# Side-chain swaps in a minibinder against acylphosphatase

The target is acylphosphatase: MAEQPLARLHGIVSGRVQGVGFRMFVRARARSLGLSGWVRNQEDGRSVELVAEGPRDRLDRLRALCAMGPPGALVDDVEWEWQEPTRALMSFEIRR

The starting minibinder is: MDFEDYDKMSREDKEEFLAFLLGFGFYTKEKLKNMSDEELREKFEEAKDDFDGPYGRELLREIAKAAKEMRKLLKKQ

Predicted structure:
């Protein structure tokens, strides 16, 4: 049985998104969607970077959730890029 | 909110708080009920690292208050 194609999504989310539970929000949602990847705070103090791999439709759901963010976040901008999957990601984790 | 505030909460209040905090329902209370007190405290410790900005302490306090009030309302039904 053919599976939905594996895809890879890279994103930068900017705004009041650090120190407000954003990384935990992304990890929880990505894990519930069966996605692998990672999320981390950028050194600029105002953006979060993430990578996720999995079925395209589940990645689209994660993208929409990140644009909203958790209640304490204020998302000013989102930048997304589709990339070639690495097939090397085993789970979804918060990185430093 | 810090460990002193967390440590004073009842087990049931900790479970409700963490269920809300960790995933808006993706960390169900059933999973949390199966954790030791030490495992719950580790989950809170991990959350504190992600709420370390200027608003994080207040957000944690507000979330804990909301979870406690929700538990009270559900018990009155």
């Amino acid at each position: 049985m053919a599976e939905q194609p594996l895809a890879r999504l890279h994103g930068i989310v900017s705004g009041r998104v650090q120190g407000v539970g954003f990384r935990m929000f992304v990890r929880a949602r990505a894990r519930s969607l069966g996605l692998s990847g990672w999320v981390r705070n950028q050194e600029d103090g105002r953006s979060v970077e993430l990578v996720a791999e999995g079925p395209r439709d589940r990645l689209d759901r994660l993208r929409a959730l990140c644009a909203m963010g958790p209640p304490g976040a204020l998302v000013d901008d989102v930048e997304w890029e589709w990339q070639e999957p690495t097939r090397a990601l085993m789970s979804f984790e918060i990185r430093r | 909110m810090d460990f002193e505030d967390y440590d004073k909460m009842s087990r049931e209040d900790k479970e409700e708080f963490l269920a809300f905090l960790l995933g808006f329902g993706f960390y169900t209370k059933e999973k949390l009920k199966n954790m030791s007190d030490e495992e719950l405290r580790e989950k809170f410790e991990e959350a504190k690292d992600d709420f370390d900005g200027p608003y994080g302490r207040e957000l944690l306090r507000e979330i804990a208050k909301a979870a406690k009030e929700m538990r009270k309302l559900l018990k009155k039904q």

Every structure and outcome here comes from computer modelling, so each is plausible but untested by experiment.

## The third helix and nearby loops

What do E46R and F51H do to the starting binder? Both lie in its third helix, where E46 has no steady target contact and F51 rests against the target's V20 and G21.

Prediction: The pair is expected to hurt, and the model cannot place the binder reliably. Histidine may suit the nonpolar patch poorly, or arginine may be repelled by the target's arginines. The starting design remains the running best.

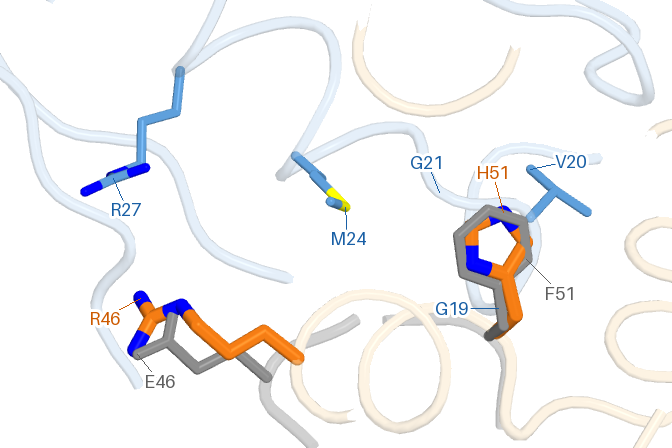
F51H and E46R near the target's V20, G21, M24 and R27, with old side chains gray, new ones orange and target residues blue. Throughout, dashed lines are the polar contacts of just the one model drawn; some don't hold up in repeat predictions, and the text doesn't count them.

What about K43E, which reverses the charge of a third-helix lysine that has no lasting target contact?

Prediction: Predicted affinity increases, and this design becomes the running best. E43 forms a salt bridge with the target's R27, and the binder's E46 now meets the target's M24 and I94. Turning a like charge into an opposite one probably explains the gain.

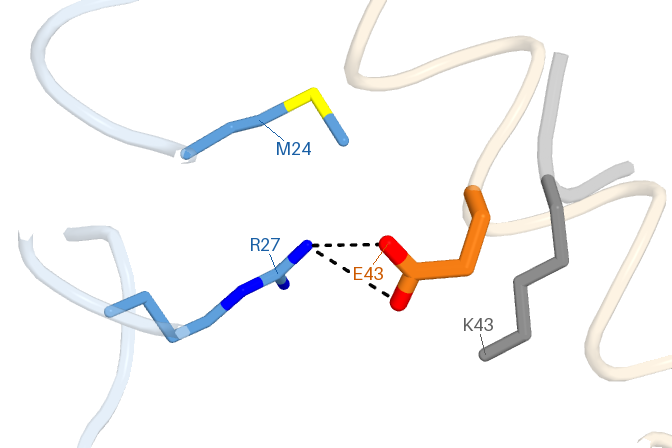
K43E with the target's M24 and R27.

How does the binder fare with F24A and D49E? Its loop residue F24 leans on the target's P71, while D49, in the third helix, forms salt bridges with the target's R23 and R96.

Prediction: Together the swaps are expected to help, and both carry forward. A24 has no steady contact, and E49 makes a backbone hydrogen bond with the target's R23. The binder's L21, L22 and F26 gain contacts with the target's M24, R29 and R31, respectively. Removing the bulky ring may let this region settle differently, though this design cannot separate the swaps.

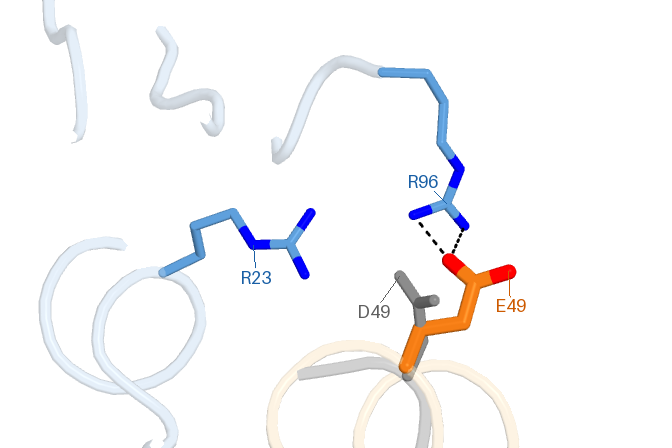
D49E with the target's R23 and R96.

What follows from combining E46R with D50S? The binder's E46 lies against the target's M24 and I94. D50 hydrogen-bonds to the target's backbone at V20, G21, R23 and M24, and pairs with the charge of R23.

Prediction: Predicted affinity decreases sharply, and no dependable complex emerges. Serine probably cannot replace the aspartate's network, and the pair removes two negative charges while adding a positive one near target arginines. Either swap could be responsible.

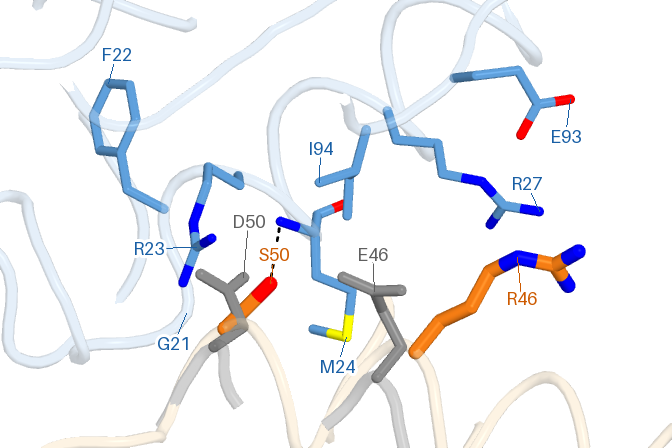
D50S and E46R with target residues including G21, R23, M24, R27 and I94.

Does D52S matter, at a binder loop position that only grazes the target's G19?

Prediction: Predicted affinity is essentially unchanged, so the running best keeps D52. Serine also just grazes G19, and the binder's Y55 gains a hydrogen bond to the target's R16. A negative charge seems dispensable here.

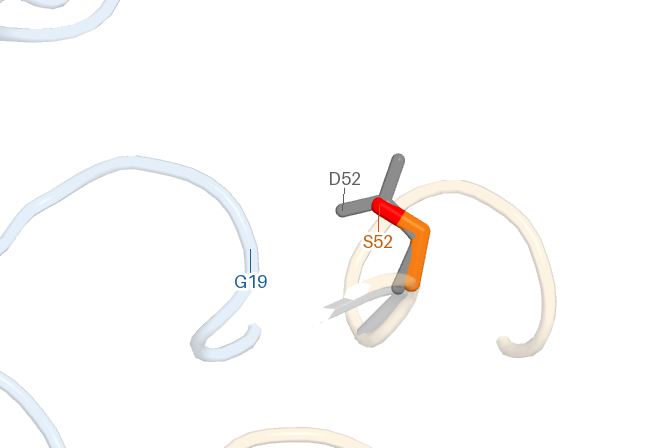
D52S with the target's G19.

## The loop at positions 24 to 27 and the third helix

What happens with G25M, where the binder's loop glycine lightly brushes the target's S32?

Prediction: The swap is expected to hurt badly. Methionine reaches the target's F25, but the binder's F26 loses its contact with R31 and its backbone hydrogen bond with S32, and the binder's L22 loses its bond with R29. The loop may need glycine's small size or backbone freedom.

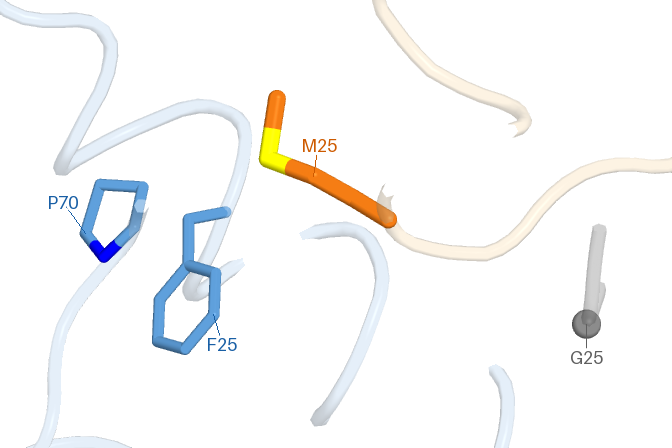
G25M near the target's F25 and P70, with the old binder laid onto the new pose.

How do F26E and Y55L perform together? The binder's loop residue F26 sits against the target's R31 and S32, with a backbone hydrogen bond to S32. Y55, in the fourth helix, touches the target's R16.

Prediction: There is a large decrease in predicted affinity, and the binder's position becomes uncertain. Glutamate might seem a natural partner for the target's R31, but it lacks the ring's broad packing surface. That is one possible cause, since the two swaps are not separated here.

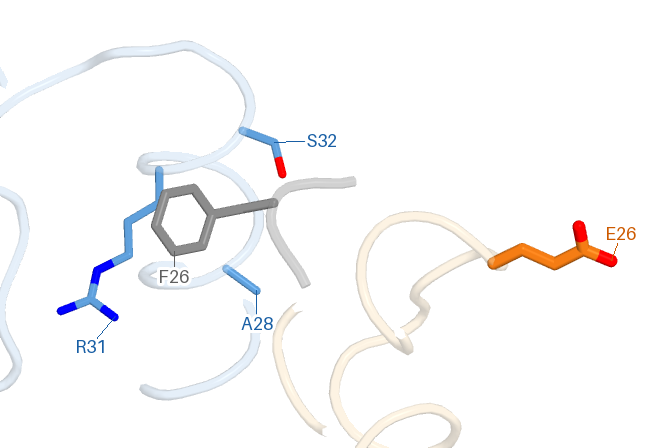
F26E near the target's A28, R31 and S32, with the variant laid onto the earlier design's pose.

What is the effect of E46D with D52G? The binder's E46 touches the target's M24 and I94, and D52 skims the target's G19.

Prediction: This pair is expected to hurt considerably. D46 keeps M24 and gains a salt bridge with the target's R27, but no longer reaches I94, while G52 still skims G19. Shorter reach or a floppier loop could be the cost, and the added salt bridge evidently does not offset it.

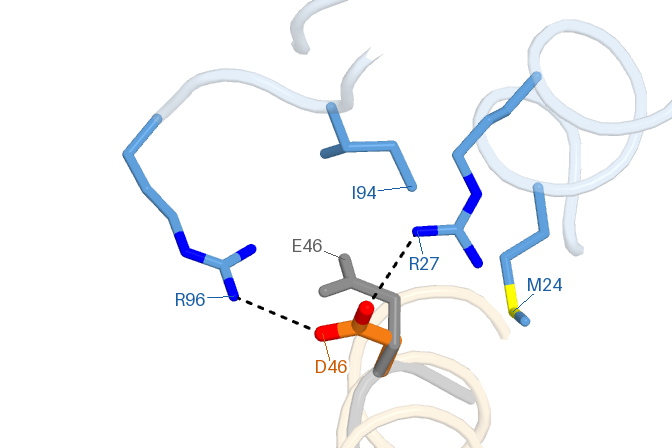
E46D with the target's M24, R27, I94 and R96.

What if E49D restores the original aspartate? In the running best, E49 has a backbone hydrogen bond with the target's R23.

Prediction: Predicted affinity holds about level, and E49 stays. D49 keeps the hydrogen bond and adds a salt bridge with R23. Since undoing D49E makes little difference, F24A probably supplied the earlier gain from that pair.

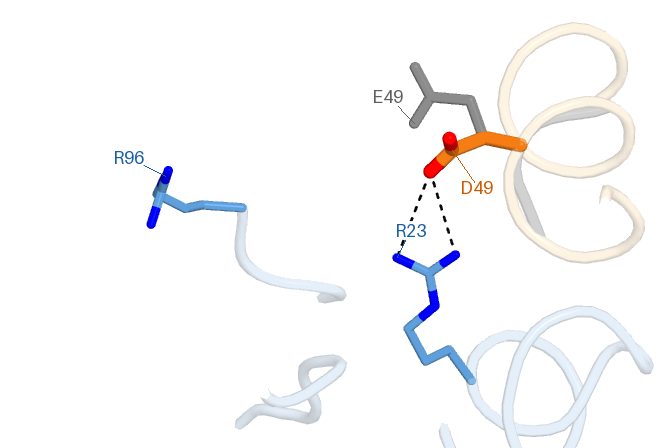
E49D with the target's R23 and R96.

How does E43R fare, replacing the binder glutamate that pairs with the target's R27?

Prediction: Predicted affinity decreases steeply. R43 finds no steady partner, and the binder's F26 and Y27 lose contacts along the target's helix from A28 to S32. With both lysine and arginine trailing glutamate, position 43 appears to favor a negative charge opposite R27.

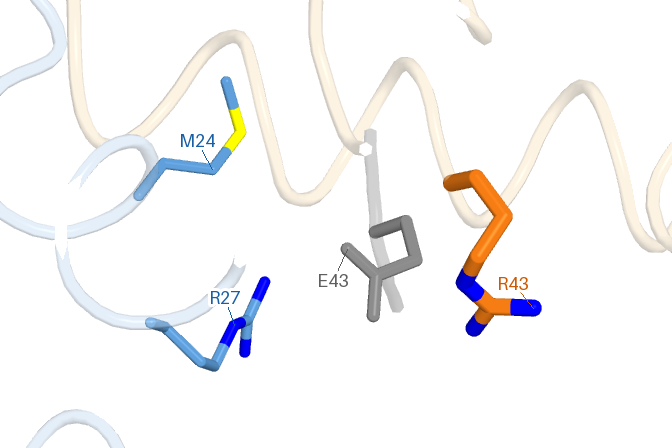
E43R with the target's M24 and R27.

What do Y27E and E46Y bring? The binder's loop residue Y27 rests on the target's A28 and hydrogen-bonds to R31, while E46 contacts the target's M24 and I94.

Prediction: They are expected to hurt a great deal. E27 makes no lasting contact, and Y46 keeps I94 but loses M24. The binder's F26 comes away from the target's R31 and S32, and the binder's K31 ends up near the like charge of R31. Losing the ring at 27 may unseat the loop, though E46Y could also contribute.

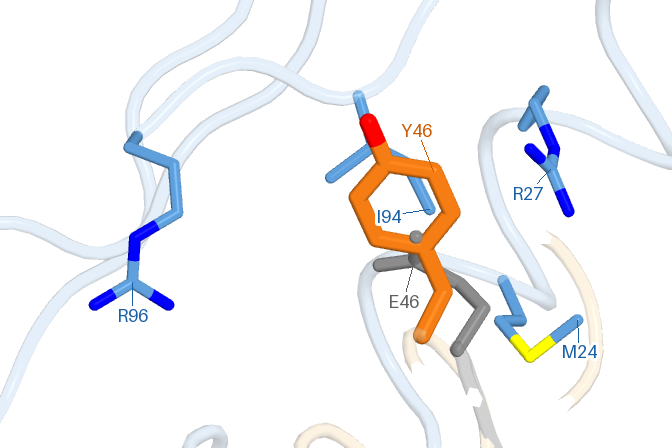
E46Y with the target's M24, R27, I94 and R96.

## Around the target's glycine loops and helix

What comes of E16M and G53S? The binder's E16, in the first helix, has no steady target contact, and its loop residue G53 shares a backbone-to-backbone hydrogen bond with the target's G19.

Prediction: Predicted affinity increases, and both swaps join the running best. S53 nestles against G19 and hydrogen-bonds to its backbone, and the binder's Y55 gains contact with the target's G72. M16 makes no steady contact, so serine is the likelier contributor, but neither swap is tested alone.

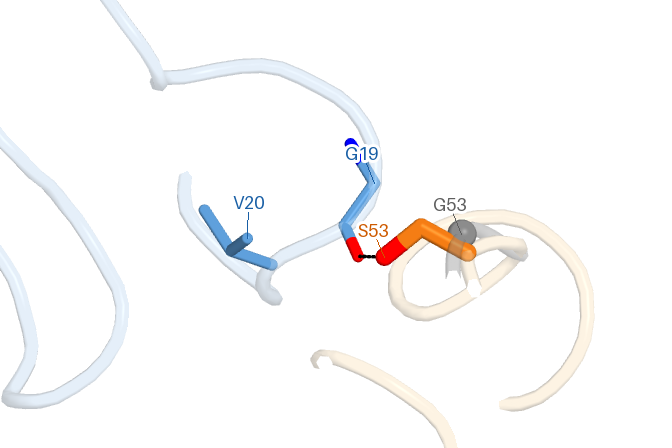
G53S with the target's G19 and V20.

What does E49D do in this background, where the binder's E49 forms a salt bridge with the target's R96?

Prediction: This time the swap is expected to hurt. D49 instead makes a salt bridge and a backbone hydrogen bond with the target's R23. Glutamate's extra length may matter only when it engages R96, which would fit the earlier neutral result.

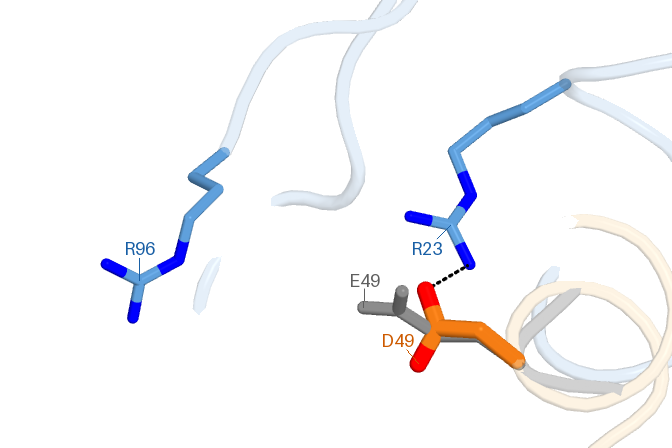
E49D beside the target's R23 and R96.

How about A24P, at a binder loop alanine in faint contact with the target's S32?

Prediction: A large decrease in predicted affinity follows. Proline has no steady contact, the binder's F26 loses its hold on the target's R31 and its bond with S32, and the binder's Y27 leaves A28. Proline restricts the backbone and lacks an amide hydrogen, so it probably distorts the loop.

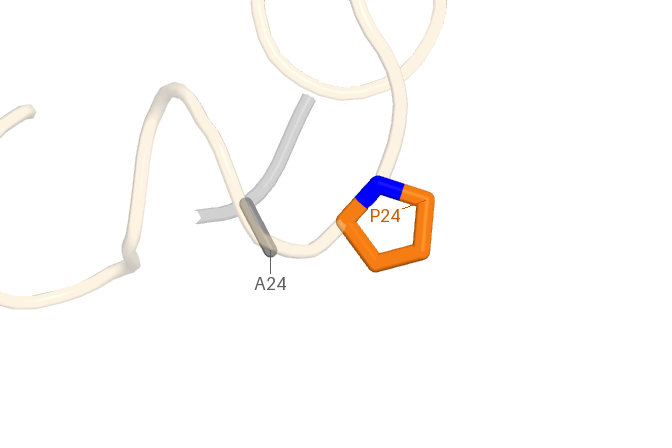
A24P, with no target residue close enough to be drawn.

What does Y55L do by itself? The binder's Y55 now lies against the target's R16 and G72.

Prediction: It is expected to help, and L55 enters the running best. Leucine keeps both contacts and adds the target's V20, suggesting that a compact, branched side chain fits this patch better. That points to F26E as the likely trouble in the earlier pair, although the background has since changed.

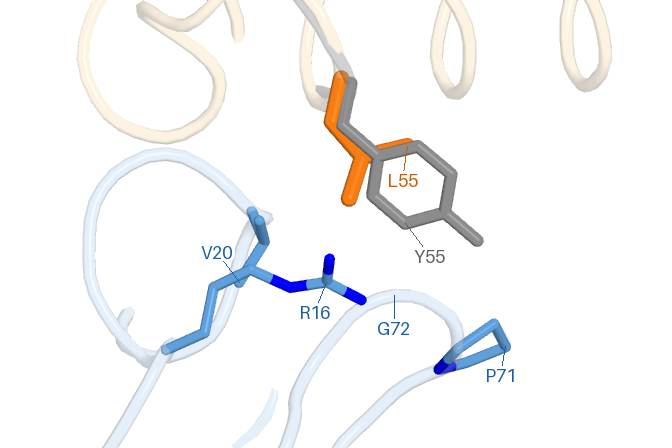
Y55L with the target's R16, V20, P71 and G72.

What is the result of D52Q, where the binder's aspartate makes only glancing contact with the target's G19?

Prediction: Predicted affinity decreases greatly, so D52 stays. Glutamine's contact is equally faint, yet the binder's Y27 loses the target's A28 and R31, and F26 loses its bond with S32. Local contacts do not explain this. Because serine was tolerated, a short polar side chain may help shape the binder's own loop.

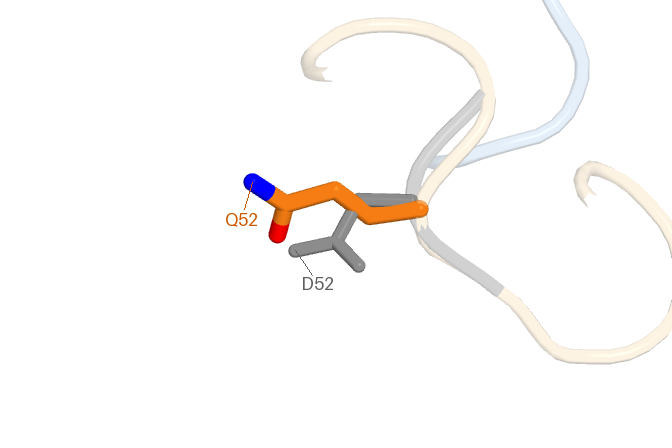
D52Q, with no target residue near enough to appear.

## What the target wants from a binder

The best design overall carries E16M, F24A, K43E, D49E, G53S and Y55L. Its predicted affinity is far above that of the start, and its interface is modelled with confidence.

Its sequence is: MDFEDYDKMSREDKEMFLAFLLGAGFYTKEKLKNMSDEELREEFEEAKEDFDSPLGRELLREIAKAAKEMRKLLKKQ

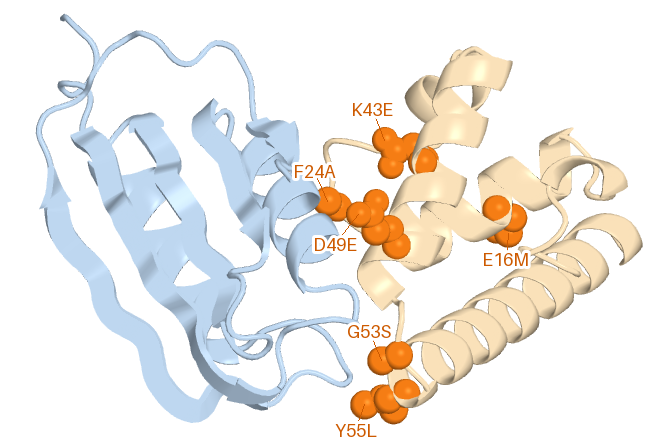
The final complex, with the target pale blue, the binder pale orange and side chains that differ from the start as orange spheres.

The predictions favor an acidic third helix facing the target's arginines. The binder's E43 pairs with R27, E46 and E49 with R96, and D50 with R23. D50 also hydrogen-bonds to the target's backbone, and E46 reaches M24 and I94. Every design that replaced E46 or D50 fared worse, though always with a second swap present.

Nonpolar contacts surround these charges. The binder's L21 and A47 meet the target's M24, and F51 and L55 cover V20, with S53 bonding to the backbone of G19 nearby. Along the target's helix from A28 to S32, the predictions favor the binder's aromatic F26 and Y27, preceded by a small alanine at 24 and glycine at 25.

They disfavor positive charge at binder position 43 and probably 46, proline at 24, methionine at 25, and probably glutamate in place of either loop aromatic. Position 52 is best kept short and polar, as aspartate or serine, even though it hardly meets the target.